Engineer: The target is a thioredoxin domain-containing protein from Planctomycetia, possibly just one domain of it: MSEPTREAVDQMQGPVVLEFGATWCPHCQGIQSDMASQLAKHPNVQHVRVEDGKGKPLGRSFRVKLWPTLVFLNNGAVVNQLVRPASDEIAKGFAELTTGGNPSSETISTNRAE

The starting design is a 94-residue minibinder: GSEISIEEFLRIFRERMKERVEEYKDRKDEETKKELMEFMFEFMDKAFEILLKKLGLSEDNLDDADFSDIRDEMEENGLPDVFKDFFKEVLGDS

A model of the two together, with the target as the first chain:
């Protein structure tokens, strides 16, 4: 599955979540149940899984450093970006994306590292 | 803290991971599976930290070339295959 260009992502309409990671990464495997649950609750959100790595510019354009990283967009505008999110942060990210409210903050997740 | 090589870390991990996989296979319950996944998270985080130190990098200063170097080190040391092997034992074929 080829990676979309940044231009293509910027032109996507409606709510989108980009999921950056790698299939071998245990943290990426660890969020799959939460992602499936949230996508079922929010069927209008378009989900794009992006295999990140060497020679892959899309993650760099969103400054992705750690996996998984979720980038939430509405009509091409970034409304939230979550790094290694906990379950409650994933749920909040989807809820905020679909309410149409103001994106209020950047979140760097370390909550589940305790 | 003390520093160890990625090679020594992998040896220790494999020994401890075998024990946890056997416990999961014996009990086959969600709590033991959750504990096994959490152990894998800790292993990945520590391996990442070891490789960053080896390359003289920090998380706040990674660019595309730095990320490529970390990925090359992970592949050179067999991390993807280690995780895939354990996922097969715990989760079955994907």
């Amino acid at each position: 599955m080829s990676e979309p260009t940044r231009e293509a992502v910027d032109q996507m309409q409606g709510p989108v979540v980009l999921e950056f990671g790698a299939t071998w990464c245990p943290h990426c495997q660890g969020i799959q149940s939460d992602m499936a649950s949230q996508l079922a609750k929010h069927p209008n959100v378009q989900h794009v899984r992006v295999e990140d790595g060497k020679g892959k510019p899309l993650g760099r354009s969103f400054r992705v450093k750690l996996w998984p990283t979720l980038v939430f967009l509405n009509n091409g505008a970034v409304v939230n970006q979550l790094v290694r999110p906990a379950s409650d942060e994933i749920a909040k990210g989807f809820a905020e994306l679909t309410t149409g409210g103001n994106p209020s903050s950047e979140t760097i997740s370390t909550n589940r590292a305790e | 803290g003390s520093e160890i090589s990625i090679e020594e870390f992998l040896r220790i991990f494999r020994e401890r991971m075998k024990e946890r996989v056997e416990e999961y296979k014996d009990r086959k319950d969600e709590e033991t599976k959750k504990e096994l996944m959490e152990f894998m998270f800790e292993f990945m985080d520590k391996a990442f930290e070891i490789l960053l130190k080896k390359l003289g990098l920090s998380e706040d200063n990674l660019d595309d070339a730095d990320f490529s170097d970390i990925r090359d080190e992970m592949e050179e040391n067999g991390l993807p295959d280690v995780f895939k092997d354990f996922f097969k034992e715990v989760l079955g074929d994907s």

How does it sit?

Analyst: Every structure and effect on binding here comes from computation, not experiment. Binder helices 2 and 4 cover the target's Trp24, Pro26 and His27, largely with methionines and phenylalanines, while binder Asp45 hydrogen-bonds to target His27 and pairs with target Arg84. Helix 3 reaches toward the target's Asp52, Arg60 and Trp67.

Engineer: What do Leu62→Asp and Arg71→Lys do to the binder?

Analyst: The predicted effect is strongly negative. Loop residue Leu62 only grazed target Lys65, and Arg71, in helix 3, hydrogen-bonded to target Asp52's backbone. Shorter lysine might miss that bond, but the mutant cannot be placed reliably, so the cause is unclear.

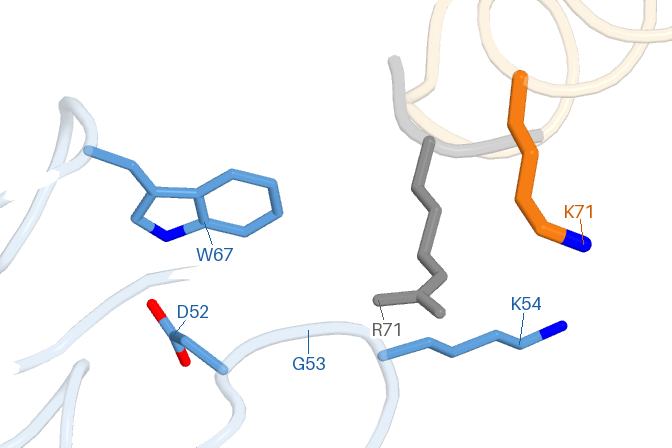
Arg71→Lys laid onto the earlier pose near target Asp52 and Trp67, with the old side chain gray, the new one orange and target residues blue. Only one of the repeated predictions is pictured each time, with dashes for its possible hydrogen bonds; some don't hold up in repeat predictions, and the text doesn't count them.

Engineer: How about Phe41→Ile with Asp60→Gln?

Analyst: This scores above the start and becomes the best design so far. In helix 2, the smaller Ile41 stays against target Pro26 and His27 but leaves Gly30. Loop residue 60 loses its faint touch on target Lys65. The contacts don't explain the gain.

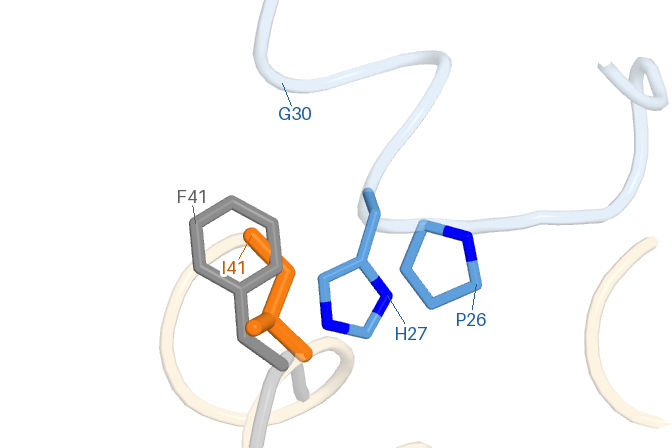
Phe41→Ile beside target Pro26, His27 and Gly30.

Engineer: And Asp45→Glu with Phe83→Leu?

Analyst: The mutant is expected to be a much weaker binder. Asp45 held target His27 and Arg84, while Phe83, in helix 4, lay against target Trp24 and Pro26. A longer acid or a lost ring could spoil the fit, but there is no dependable pose to check.

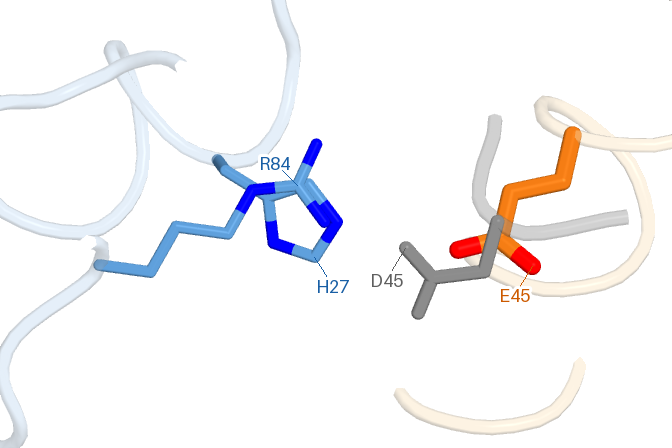
Asp45→Glu with target His27 and Arg84.

Engineer: What comes of Met44→His and Asp64→Pro?

Analyst: They are predicted to be advantageous, and both are carried forward. His44, in helix 2, keeps target Pro26 and His27 but drops Trp24. Asp64 had come to form salt bridges with target Arg63 and Lys65; Pro64 packs against them instead. Binder Leu62 gains a backbone hydrogen bond to Lys65, though binder Met40 and Phe48 lose contacts. Proline may stiffen this end of helix 3, but either mutation could be responsible.

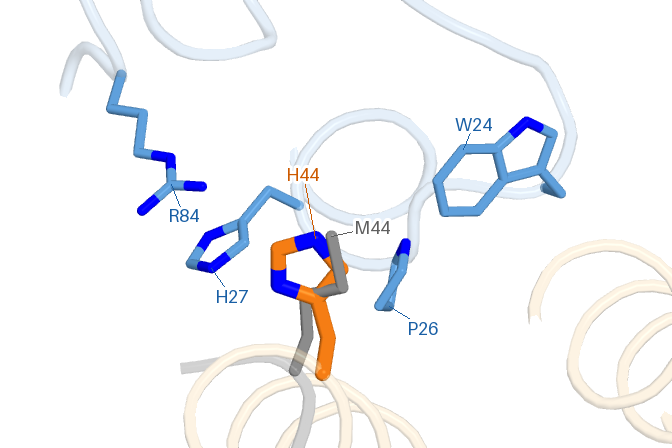
Met44→His among target Trp24, Pro26, His27 and Arg84.

Engineer: What about Asp45→Gln and Ser68→Asp?

Analyst: They score far below the best design so far. Position 45 trades its hydrogen bond to target His27 for one to target Arg84. In helix 3, Asp68 forms a salt bridge with target Arg60, where serine had no lasting partner. Both replacements of Asp45 accompany large losses, suggesting its short acid matters, though neither comes alone.

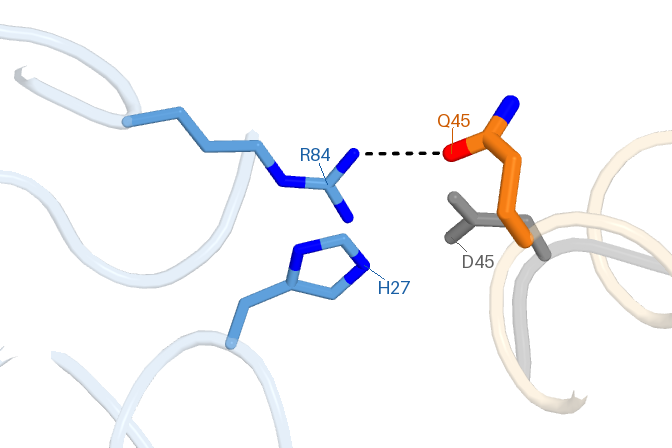
Asp45→Gln near target His27 and Arg84.

Engineer: How do Arg71→Ile and Phe87→Val fare?

Analyst: They are predicted to be tolerated, with no real gain, so neither is kept. Ile71 gives up arginine's hydrogen bond, by now to target Lys65's backbone, but packs against target Gly53, Lys54 and Trp67. In helix 4, Phe87 covered target Trp24, Cys25, Pro26 and Gln29; valine reaches only Gln29. New packing by binder Met37, Met40 and Phe48 may compensate.

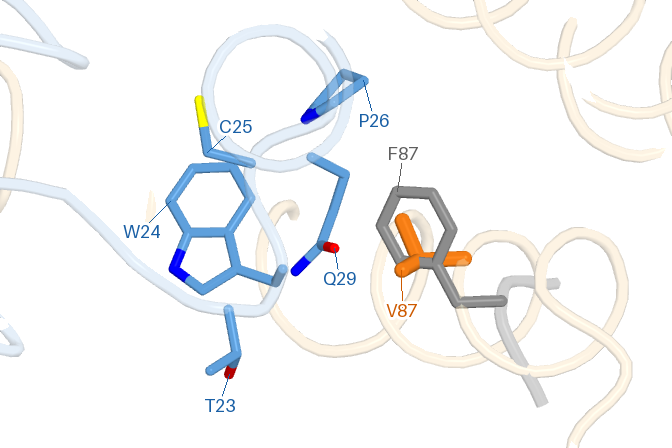
Phe87→Val facing target Trp24, Cys25, Pro26 and Gln29.

Engineer: And Leu62→Ile with Asp72→Asn?

Analyst: By the model, this mutant is far less likely to bind. Ile62 keeps the backbone bond to target Lys65, and Asn72, in helix 3, still rests on target Lys54, but binder Arg71 loses its bond to Lys65. Branching next to the backbone might strain the loop, though the contacts say little about so large a drop.

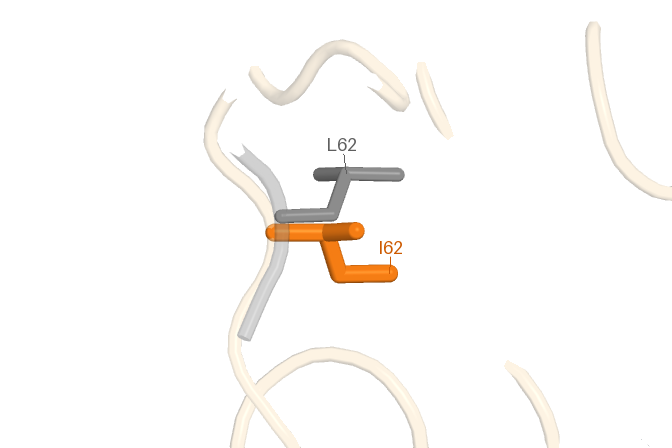
Leu62→Ile, with no target residue close enough to draw.

Engineer: What happens with Phe87→Gln and Leu91→Tyr?

Analyst: The mutant scores about level with the best design so far, which stands. Gln87 exchanges the ring's broad packing for a hydrogen bond to target Trp24's backbone, and binder Met37 settles on target Pro26. Further along helix 4, Tyr91 only brushes target Gln29, as leucine did. Position 87 apparently can be polar.

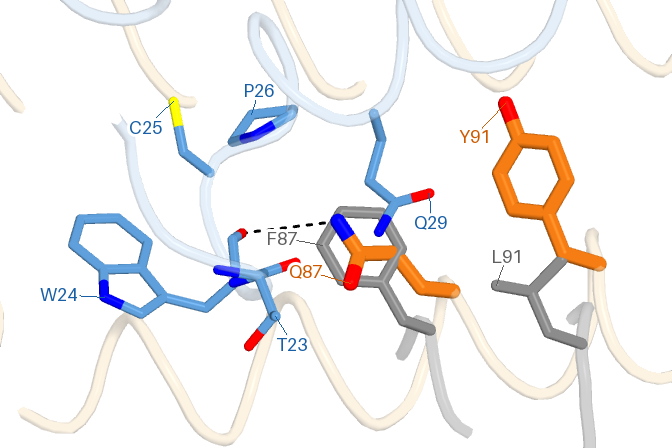
Phe87→Gln and Leu91→Tyr near target Trp24, Pro26 and Gln29.

Engineer: Suppose Arg71→Ile comes with Asp72→Thr?

Analyst: The predicted effect is neutral, and they are left behind. Ile71 loses the bond to target Lys65 but stays on target Trp67, which binder Phe67 now joins. Thr72 touches target Lys54 as aspartate did. Nonpolar packing seems able to replace arginine's bond, and position 72 seems not to need its charge.

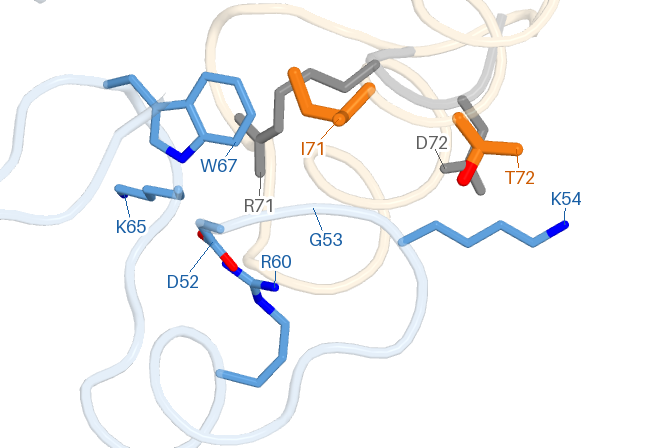
Arg71→Ile and Asp72→Thr near target Lys54, Lys65 and Trp67.

Engineer: What of Asp63→Pro and Phe83→Tyr?

Analyst: They are predicted to be very damaging. Loop residue 63 only skims target Lys65 either way, and Tyr83 keeps target Trp24 and Pro26. However, binder His44 leaves target His27, and binder Arg71 loses its bond to Lys65. The added hydroxyl may suit this nonpolar patch poorly, or proline may distort the loop.

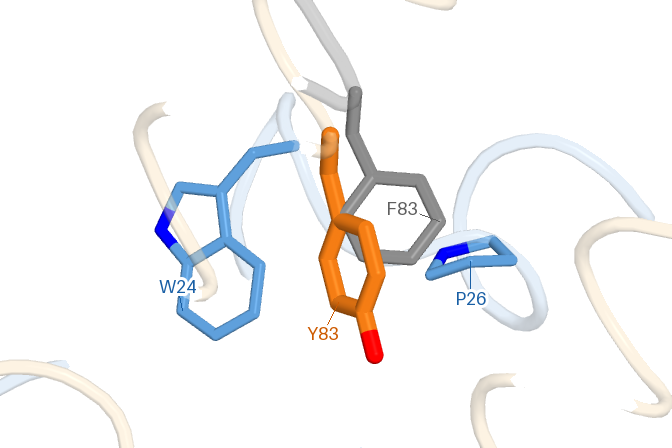
Phe83→Tyr against target Trp24 and Pro26.

Engineer: And Leu62→Ala with Arg71→Tyr?

Analyst: This is expected to be a much stronger binder and becomes the best design so far. Ala62 retains the backbone bond to target Lys65. Tyr71 gives up arginine's bond to Lys65, but packs against target Trp24, Leu66 and Trp67 and hydrogen-bonds to Trp67's backbone. Binder Phe48, Asp69 and Glu75 gain contacts with target Leu66, Lys54 and Trp24 respectively. A ring with a polar tip plausibly suits this site better than arginine or isoleucine, although alanine may contribute.

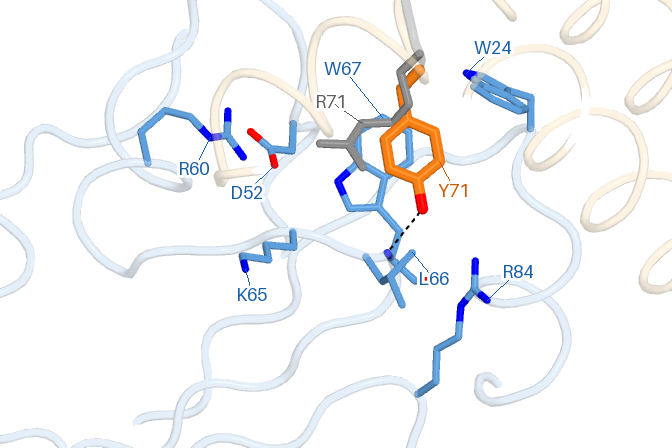
Arg71→Tyr among target Trp24, Lys65, Leu66 and Trp67.

Engineer: What do Glu75→Phe and Phe87→Ser do?

Analyst: Their predicted effect is sharply negative. Glu75, in helix 3, lay against target Trp24, whereas phenylalanine finds no stable contact. Ser87 hydrogen-bonds to target Gln29 but leaves Trp24 and Pro26. Since valine and glutamine were tolerated at 87, serine may be too small, or the harm may come from position 75.

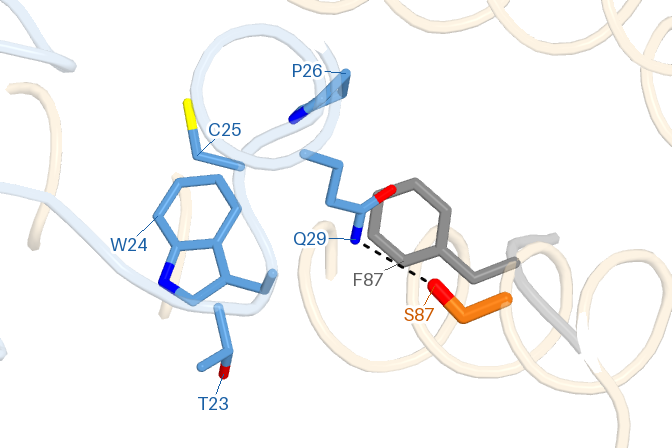
Phe87→Ser opposite target Trp24, Pro26 and Gln29.

Engineer: How about Met37→Leu and Lys84→Met?

Analyst: They score about the same as the best design so far and aren't adopted. Leu37, in helix 2, packs on target Pro26 and Gln29, which methionine hardly reached. Met84, in helix 4, lies on target Trp24 as lysine did, suggesting that contact relies on the hydrocarbon stretch rather than charge.

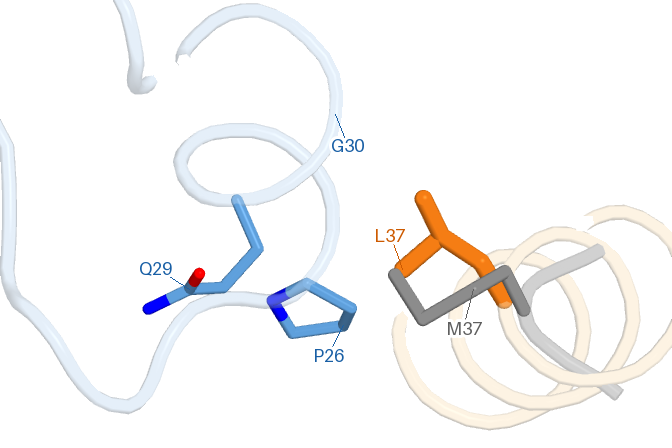
Met37→Leu beside target Pro26, Gln29 and Gly30.

Engineer: And Phe67→Trp with Tyr71→Ser?

Analyst: The model makes this mutant much less likely to bind. In helix 3, the binder's new Trp67 keeps target Lys65 but loses Leu66. Ser71 scarcely reaches target Gly53 and Trp67, so tyrosine's packing and hydrogen bond vanish, along with the contacts of binder Asp69 and Glu75. Losing tyrosine is the likelier cause, though the bulkier tryptophan could add to it.

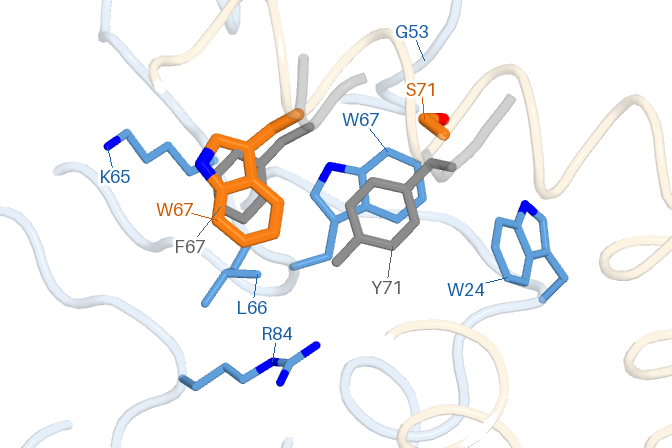
Tyr71→Ser and Phe67→Trp near target Trp24, Lys65, Leu66 and Trp67.

Engineer: What about Met40→Phe and Pro64→Arg?

Analyst: They score far below the best design so far. Phe40, in helix 2, touches target Pro26 just as methionine did. Pro64 packed against target Arg63 and Lys65 and made a backbone hydrogen bond to target Arg60; arginine holds none of these. Binder Asp69 and Glu75 also disengage. Those positive target residues may repel arginine, though Phe40 cannot be excluded.

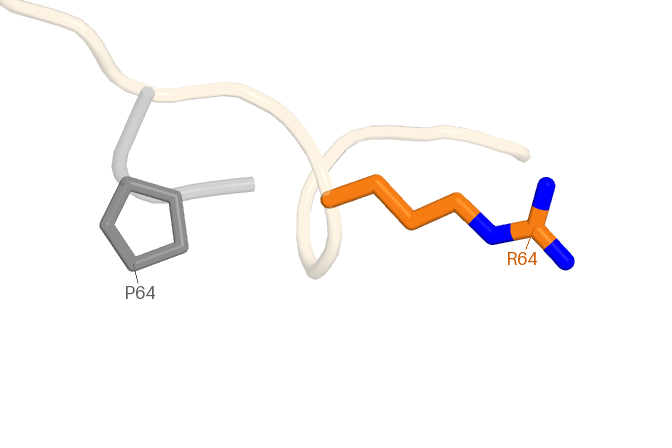
Pro64→Arg, with the old binder laid onto the new pose and no target residue close enough to draw.

Engineer: How do Asp69→Gln and Phe87→Leu compare?

Analyst: They are predicted to be tolerated, and the best design so far stays. In helix 3, Gln69 loses the salt bridge to target Lys54, but binder Glu76 takes it over, perhaps cushioning the loss. Leu87 keeps target Trp24 and Gln29 while leaving Pro26, and binder Glu75 slips off Trp24.

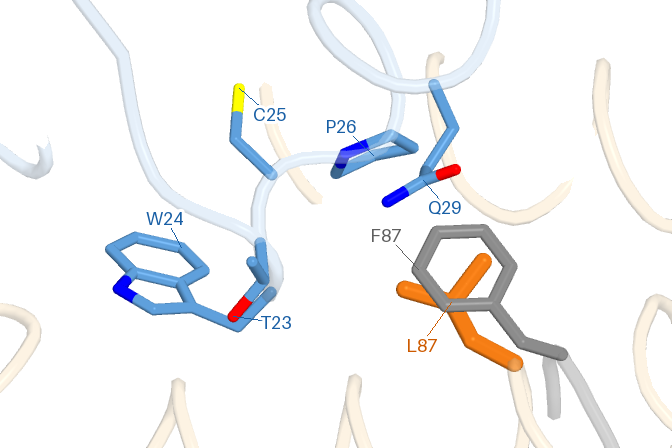
Phe87→Leu near target Trp24, Pro26 and Gln29.

Engineer: And Phe67→Met with Ser68→Ala?

Analyst: The predicted effect is negligible, so neither is kept. Met67 packs against target Lys65 and Leu66 as phenylalanine did, suggesting the ring is dispensable. Ala68, like serine, stays at the fringe of target Gly53, Lys54 and Arg60. New polar links, from binder Tyr71 to target Arg84 and binder Asp72 to target Lys54, bring no net gain.

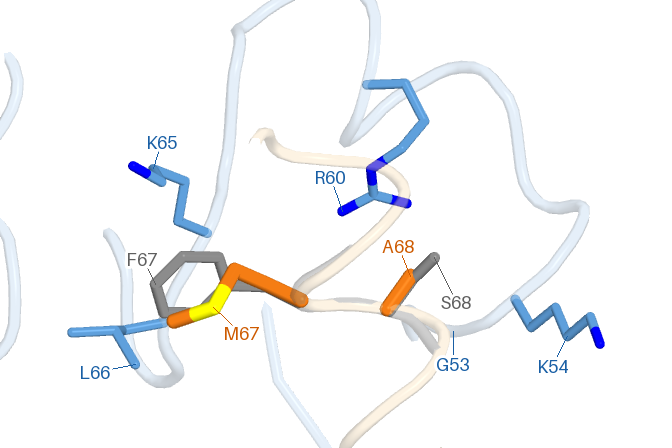
Phe67→Met and Ser68→Ala near target Arg60, Lys65 and Leu66.

Engineer: Which design is best overall?

Analyst: The one carrying Phe41→Ile, Met44→His, Asp60→Gln, Leu62→Ala, Asp64→Pro and Arg71→Tyr. It scores far above the start, with a confidently predicted interface.

Its sequence is: GSEISIEEFLRIFRERMKERVEEYKDRKDEETKKELMEFMIEFHDKAFEILLKKLGLSEQNADPADFSDIYDEMEENGLPDVFKDFFKEVLGDS

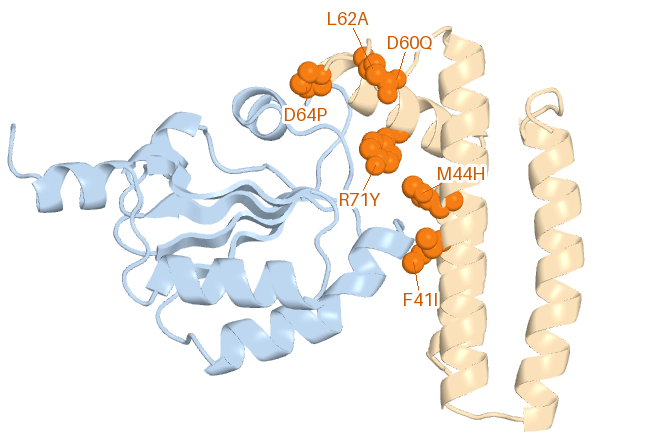
The whole final complex, target pale blue and binder pale orange, with side chains that differ from the start as orange spheres.

Engineer: What does this target want from a binder?

Analyst: With the caution that mutations came in pairs, the predictions favor covering target Trp24, Pro26 and His27 with binder Met40, Ile41, His44, Met74, Pro80 and Phe83, and placing the short, acidic Asp45 by target His27 and Arg84. They favor tyrosine at binder position 71, packing on target Trp24, Leu66 and Trp67 while bonding to Trp67's backbone. Along the target's Arg60 to Leu66, they favor a small Ala62, a rigid Pro64 and phenylalanine or methionine at 67, with a binder acid near target Lys54. Binder position 87 accepts phenylalanine, leucine, valine or glutamine.

The predictions argue against replacing binder Asp45 or Phe83, even with close relatives, and against serine or lysine at 71, arginine at 64, and aspartate or isoleucine at 62. Proline at 63, and phenylalanine at 75 combined with serine at 87, also look best avoided.